# Side-chain substitutions in a nanobody against a GntR-type helix-turn-helix protein

An alanine near the end of a target helix stood out at this site because its backbone hydrogen-bonded directly to the backbone of the starting nanobody. It belonged to an HTH gntR-type domain-containing protein from Actinomycetes. All structures and binding outcomes here were computed rather than measured, so they may be mistaken.

Target sequence: MIIYGPWVSIELDATRPKWRQVAEILRARIADGTYPPGSRIPAVVTLSAEFGIALVTAQKVTRALRDEGLIRTEIGMGSYVTGLPPR

Starting nanobody: QVQLVESGGGMVQPGGSLRLSCAASGFTSDDGGMSWVRRAPGKGPEWVSTINWDSSRISYAESVEGRFTISRDNAKNTLYLQMNSLKPEDTALYYCAKTTLSRSGRVNHYWGQGTQVTVSS

The predicted pose of the binder on its target:
Amino acid sequence: MIIYGPWVSIELDATRPKWRQVAEILRARIADGTYPPGSRIPAVVTLSAEFGIALVTAQKVTRALRDEGLIRTEIGMGSYVTGLPPR
Amino acid sequence: QVQLVESGGGMVQPGGSLRLSCAASGFTSDDGGMSWVRRAPGKGPEWVSTINWDSSRISYAESVEGRFTISRDNAKNTLYLQMNSLKPEDTALYYCAKTTLSRSGRVNHYWGQGTQVTVSS
Repeated sequence: MIIYGPWVSIELDATRPKWRQVAEILRARIADGTYPPGSRIPAVVTLSAEFGIALVTAQKVTRALRDEGLIRTEIGMGSYVTGLPPR
Repeated sequence: QVQLVESGGGMVQPGGSLRLSCAASGFTSDDGGMSWVRRAPGKGPEWVSTINWDSSRISYAESVEGRFTISRDNAKNTLYLQMNSLKPEDTALYYCAKTTLSRSGRVNHYWGQGTQVTVSS
């Protein structure tokens, strides 16, 4: 991945699964605080538009993050970053 | 052995101020984001503020913006929260949280035991 300035979008490698690369990017955003604990991540339609991927591919990304425990989906509200203390 | 230890909580009157600290130890890298999260009595956890590794990106929950200031001192591995103009609804157990990303791409979240802040008239 090559970044040529602060305004240049990250280009995905067409020879590797796009969903895995997007998941890597979202994990980095969670880790660096771009998506803080308890915050809402972009909706799948927004992710699809941002990365130029099919809606089902964006859904696969969010499912992978949810299976890892990195996000929780609240019906009717969206998906939220975990990492909040339990009780 | 990673550890986060919060301190600086206490009792204050409405309008008062407190400064919270969080000492981080045992982390091999300080490139992850750090956050303050609070839990009011009988409620779920609420995110308060986040700061990235070099303090160039800072964010706040709407309910505290303009009143709270997050900062970090990487030389001391310490996170701070300056809380001004405190309100009764700020009463909560305040946790320090740190997020790491391993070289294999695994995200890990850590938090301490919390420090109690009580704002009452």

Numbering runs sequentially along each chain, with no antibody scheme. The alanine was target Ala31, and the binder's CDR1 and CDR3 gathered around its helix. The binder's framework covered target Pro36 and Pro37 and the tail from Leu84 to Arg87. Each variant was built on the best design so far, called the reference, and compared with it.

## Val107 to Ile

With Val107 changed to Ile, the binder's predicted hold on the target loosened. This CDR3 valine had rested against target Arg27 and Leu70. The variant could not be placed reliably, so crowding by the extra carbon was only a possible explanation.

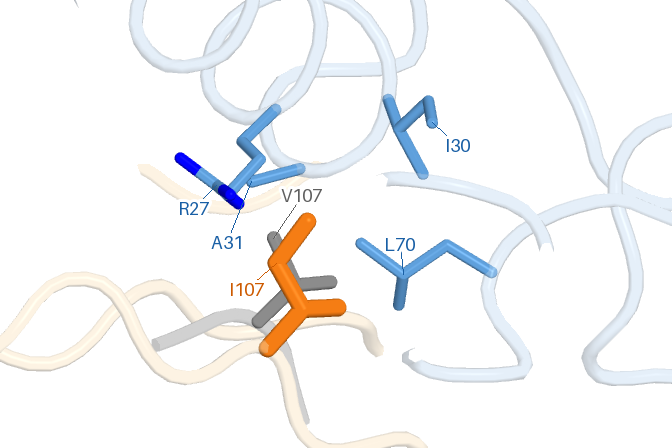
Binder Val107 to Ile near target Arg27 and Leu70, with the old side chain gray, the new one orange and target residues blue. Throughout, dashed lines are the polar contacts of just the one model drawn; the text goes by what most predictions agree on, which may be fewer bonds.

## Thr99 to Ile

Changing Thr99 to Ile left the reference as the better predicted binder. The threonine, in CDR3, had touched target Ala31. Isoleucine removed its hydroxyl and added bulk, but no dependable complex emerged to show which mattered.

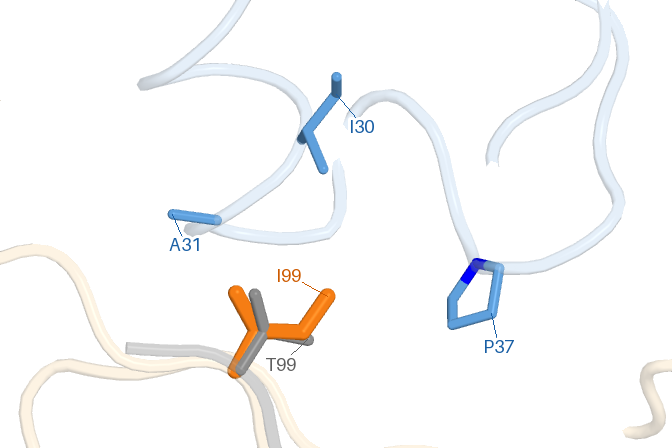
Binder Thr99 to Ile, overlaid on the earlier design's pose, with target Ile30, Ala31 and Pro37.

## Gly33 to Leu

Bearing Leu in place of Gly33, the binder was predicted to bind less strongly. This CDR1 glycine had supplied the backbone hydrogen bond to target Ala31. The variant's placement was uncertain, though a branched side chain could plausibly have obstructed such a close approach.

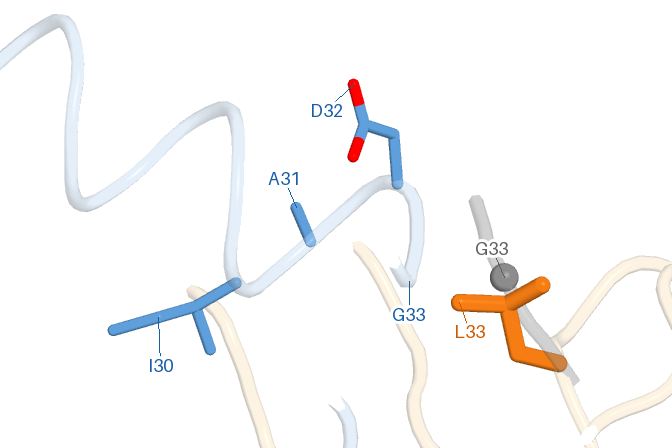
Binder Gly33 to Leu beside target Ala31, Asp32 and Gly33.

## Thr99 to Val

The Thr99 to Val variant's affinity was estimated to be lower than the reference's, and its binding geometry was unresolved. Valine has nearly the shape of threonine, with a methyl replacing the hydroxyl. That suggested polarity mattered beside target Ala31, although no hydrogen bond from the threonine to the target had been seen.

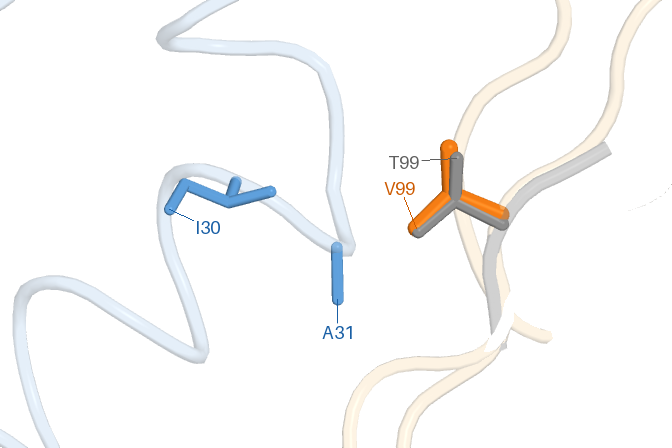
Binder Thr99 to Val with target Ile30 and Ala31.

## Thr99 to Phe

With Thr99 changed to Phe, the modelled grip weakened. An aromatic ring offers more surface to bury, but needs room that the spot against target Ala31 may have lacked. There was no trustworthy structure to check.

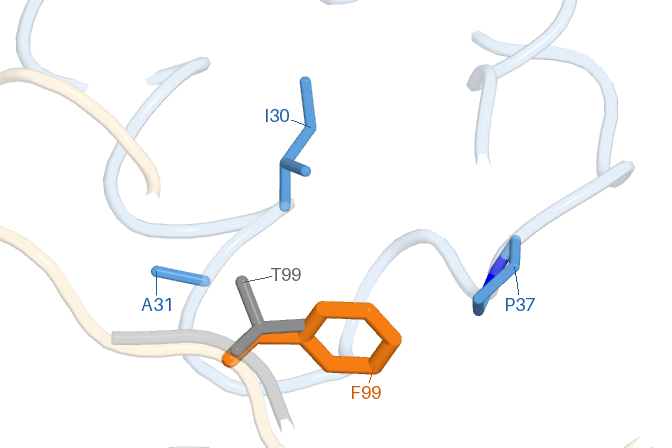
Binder Thr99 to Phe near target Ile30, Ala31 and Pro37.

## Leu101 to Trp

Substituting Trp for Leu101 left the reference far ahead in predicted binding. The CDR3 leucine had lain against target Ala28, whereas the variant found no convincing position. The rigid indole may have been too large for that face of the helix.

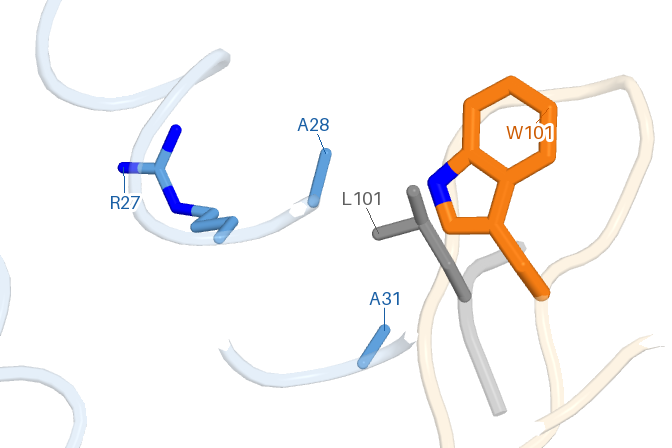
Binder Leu101 to Trp, overlaid on the earlier design's pose, with target Arg27, Ala28 and Ala31.

## Asn52 to His and Val107 to Tyr

Carrying both Asn52 to His and Val107 to Tyr, the binder was predicted to bind much less strongly. Asn52 in CDR2 had only grazed target Asp32, while binder Val107 had met target Arg27 and Leu70. Neither new side chain could be located reliably, and this pair alone could not assign the blame.

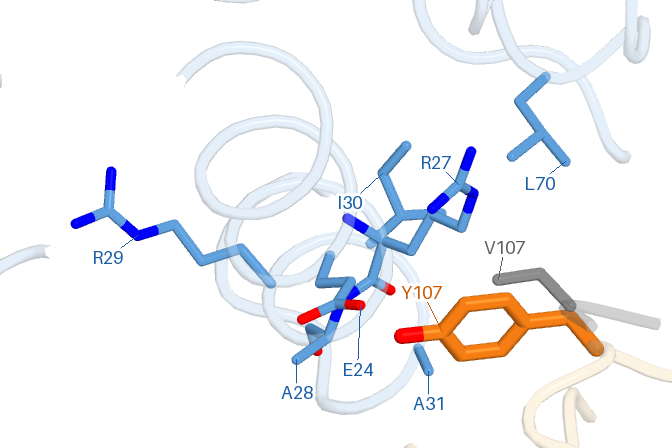
Binder Val107 to Tyr, overlaid on the earlier design's pose, with target Arg27, Ile30, Ala31 and Leu70.

## Gly33 to Tyr and Ser35 to Phe

For Gly33 to Tyr combined with Ser35 to Phe, estimated affinity fell below the reference's. These small CDR1 residues had contacted target Ala31 and Pro37, respectively. Two rings may have overfilled the space, but the pose was uncertain and their effects were inseparable.

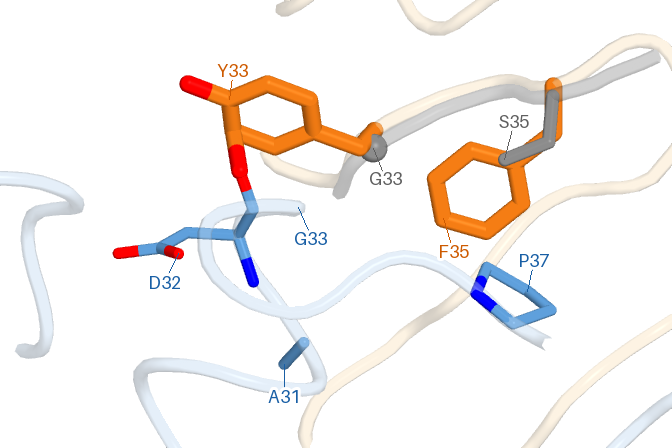
Binder Gly33 to Tyr and Ser35 to Phe near target Ala31, Asp32 and Pro37.

## His109 to Phe

With His109 changed to Phe, the binder's predicted hold tightened. The CDR3 histidine had touched only target Gly83. Phenylalanine kept that contact and also reached target Ile30, Pro37, Leu70 and Val81, a nonpolar patch that probably suited a phenyl ring better than a polar imidazole.

Binder Trp111 also gained contact with target Pro37 and a hydrogen bond to the backbone of target Gly83. Binder Val37 lost touch with target Leu84, as did binder Arg39 with target Arg87. This variant replaced the starting design as the reference.

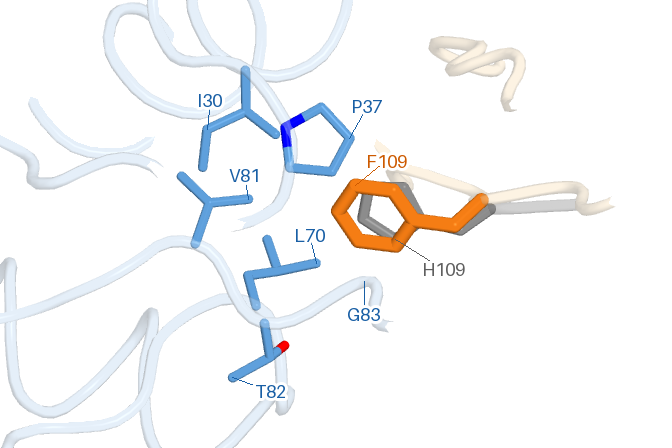
Binder His109 to Phe among target Ile30, Pro37, Leu70, Val81 and Gly83.

## Thr99 to Asp

Changing Thr99 to Asp left the reference as much the better predicted binder. The threonine by then lay against target Ile30 as well as Ala31. No reliable pose emerged, but stripping water from a carboxylate beside those nonpolar residues would probably have been costly.

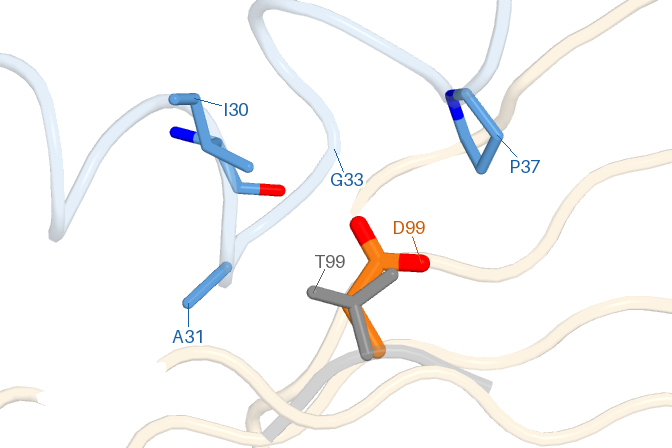
Binder Thr99 to Asp with target Ile30, Ala31 and Pro37.

## Gly33 to Ser

Bearing Ser in place of Gly33, the binder was predicted to bind more strongly. Serine preserved the backbone-to-backbone bond with target Ala31, added hydrogen bonds to the backbones of target Ala31 and Gly33, and leaned on target Asp32.

It was apparently small enough to allow the close approach while offering a hydroxyl to the exposed backbone at the helix end. Binder Phe109 lost its contact with target Pro37, but Ser33 joined it in the new reference.

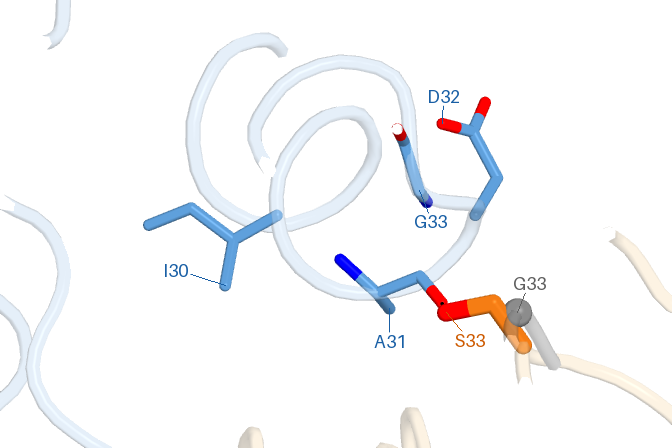
Binder Gly33 to Ser beside target Ala31, Asp32 and Gly33.

## Ser33 to Phe

The Ser33 to Phe variant's affinity was estimated to be far below the reference's. The ring spread across target Ala31, Asp32, Gly33, Pro36 and Pro37, but all of serine's hydrogen bonds to the target disappeared. Packing shifted elsewhere too, and binder Arg39 lost its bond to the backbone of target Pro85. Touching more residues apparently did not repay the lost hydrogen bonds.

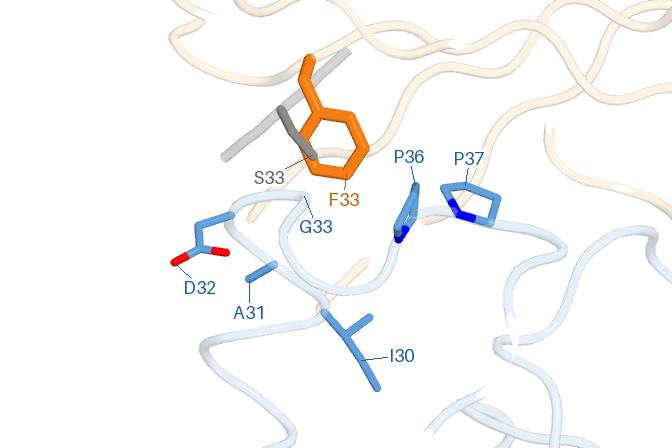
Binder Ser33 to Phe with target Ala31, Asp32, Gly33, Pro36 and Pro37.

## Val107 to Tyr

With Val107 changed to Tyr on its own, the computed hold loosened greatly. No credible arrangement replaced valine's packing against target Arg27 and Leu70. Tyrosine was probably too bulky, and it might have sufficed to sink the earlier pairing with binder His52, although the reference had since changed.

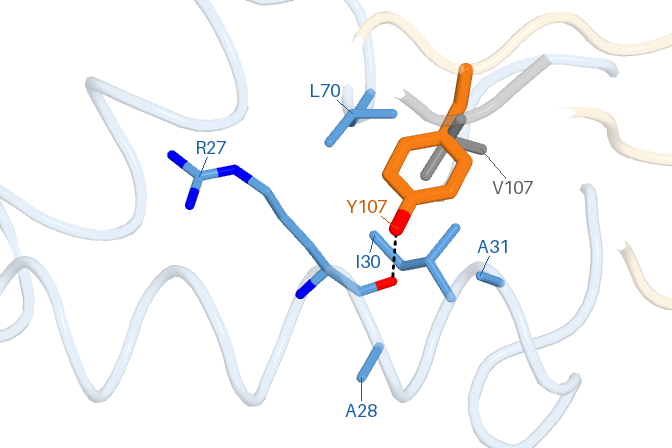
Binder Val107 to Tyr near target Arg27, Ala28 and Leu70.

## Ser33 to Met and Ser59 to Arg

Combining Ser33 to Met with Ser59 to Arg left the reference ahead in predicted binding. In CDR2, Ser59 had only brushed target Pro36, while arginine hydrogen-bonded to the backbones of target Gly33 and Thr34. Methionine touched target Asp32 and Gly33 but gave up its position's hydrogen bonds, and binder Arg39 lost its bonds to target Pro85 and Pro86. The losses plausibly outweighed the gains, though neither substitution was tested alone.

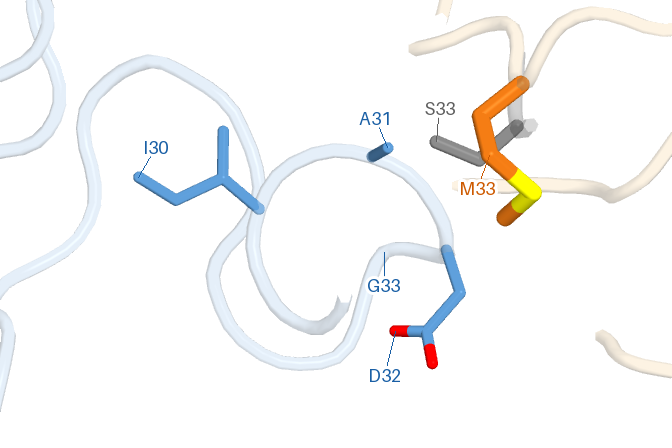
Binder Ser33 to Met beside target Ala31, Asp32 and Gly33.

## Asp31 to Lys and Gly32 to Phe

Carrying Asp31 to Lys and Gly32 to Phe in CDR1, the binder was predicted to bind more strongly. Binder position 31 made no lasting target contact before or after, and position 32 only skimmed target Ala31 and Asp32 in both cases. Binder Ser33 lost its hydrogen bond to target Gly33, while binder Thr50 and Leu101 lost contact with target Gly33 and Ala31, respectively.

The contacts did not explain the gain. A more favorable charge near target Asp32 or an altered loop shape was conceivable, but neither substitution could be credited separately. Both entered the reference.

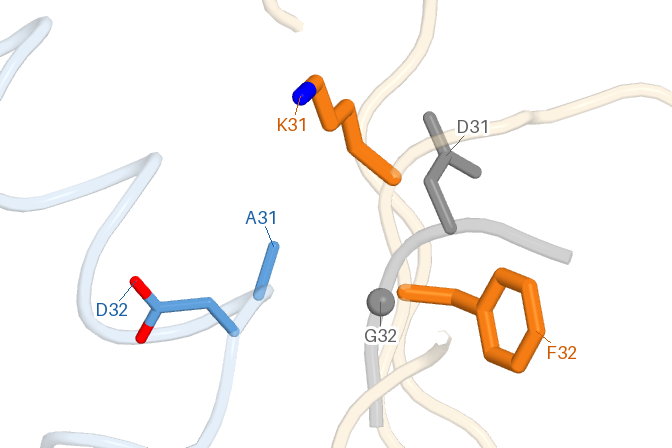
Binder Asp31 to Lys and Gly32 to Phe with target Ala31 and Asp32.

## Phe32 to Trp

The Phe32 to Trp variant's estimated affinity was close to the reference's. Either ring made only glancing contact with target Ala31 and Asp32, so the larger one seemed to have little more to bury. The binder kept Phe32.

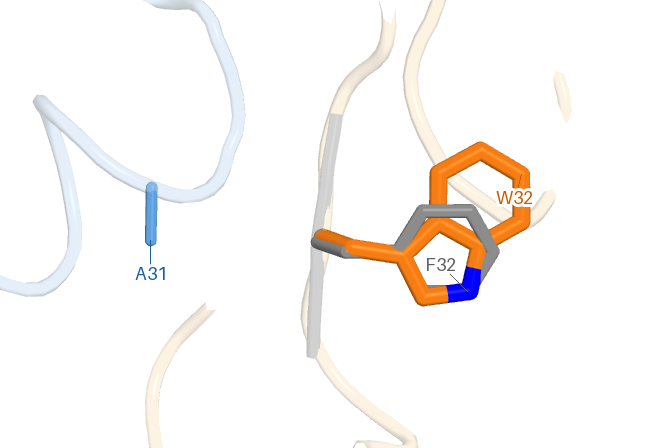
Binder Phe32 to Trp near target Ala31.

## Thr99 to Tyr

With Thr99 changed to Tyr, the predicted hold weakened sharply. Tyrosine retained the contacts with target Ile30 and Ala31 and reached target Pro37, while binder Val37 lost target Pro85. These modest changes did not account for so large a drop, though strain from fitting the ring was possible.

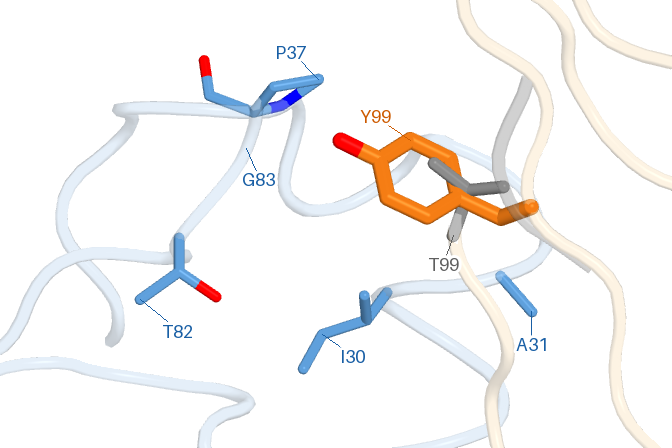
Binder Thr99 to Tyr among target Ile30, Ala31, Pro37, Thr82 and Gly83.

## Ser33 to Asp

Replacing Ser33 with Asp left the reference the better predicted binder by a wide margin, and the variant's placement was unresolved. Serine had hydrogen-bonded to the backbone of target Ala31. A charged aspartate side chain cannot donate a hydrogen bond, and it may also have been repelled by target Asp32 and the carbonyls at the helix end.

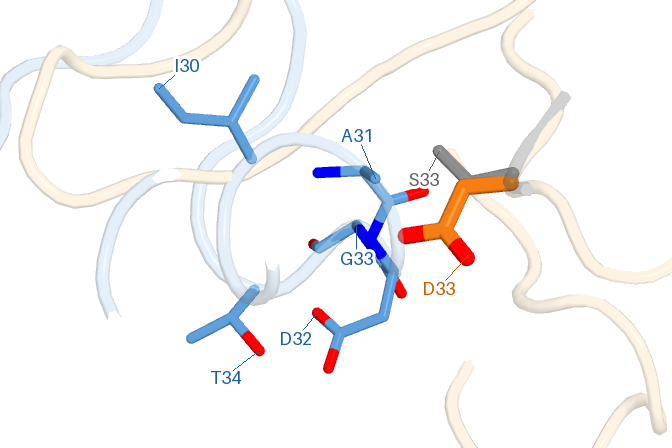
Binder Ser33 to Asp, overlaid on the earlier design's pose, with target Ala31, Asp32 and Gly33.

## Val107 to Asp

Bearing Asp in place of Val107, the binder was predicted to bind far less strongly. Nearby target Arg27 might have offered a salt bridge, but no dependable complex formed in the model. Valine had probably been using the nonpolar stem of that arginine together with target Leu70, a poor setting for a carboxylate.

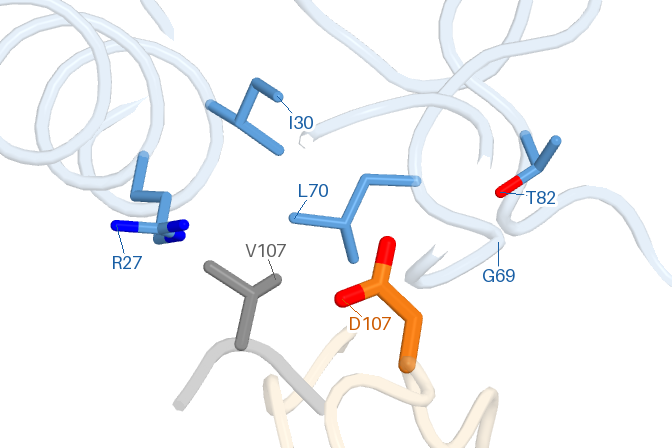
Binder Val107 to Asp, overlaid on the earlier design's pose, with target Arg27, Ile30 and Leu70.

## The resulting design

The best design carried Asp31 to Lys, Gly32 to Phe, Gly33 to Ser and His109 to Phe. Its predicted binding was far better than the starting nanobody's, and its interface was modelled with confidence.

Final sequence: QVQLVESGGGMVQPGGSLRLSCAASGFTSDKFSMSWVRRAPGKGPEWVSTINWDSSRISYAESVEGRFTISRDNAKNTLYLQMNSLKPEDTALYYCAKTTLSRSGRVNFYWGQGTQVTVSS

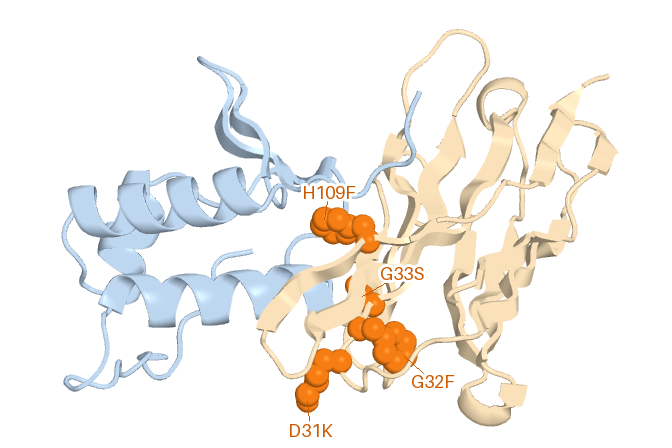
The whole final complex, with the target pale blue, the binder pale orange and the side chains that differ from the start as orange spheres.

## What this target wants from a binder

The predictions favored a nonpolar ring at binder position 109, where phenylalanine covered target Ile30, Leu70 and Val81. At binder position 33 they favored a small hydrogen-bond donor, serine, against the backbone of target Ala31. Binder Lys31 and Phe32 were favored as a pair, for unclear reasons, and Trp32 served about as well.

In CDR3, the models preferred compact, polar Thr99 and aliphatic Leu101 and Val107 to every replacement tried. Other parts of the final interface were never varied. Binder Trp47 covered target Pro36 and Pro37, and binder Arg57 formed a salt bridge with target Asp32. Binder Val37, Pro45, Tyr95 and Trp111 cradled the target's tail, while binder Arg39 hydrogen-bonded to its backbone.

The predictions argued against large side chains or aspartate at binder positions 33, 99 and 107, and against tryptophan at 101. Around the target helix, they favored keeping a close fit and its backbone hydrogen bonds over reaching for more contacts.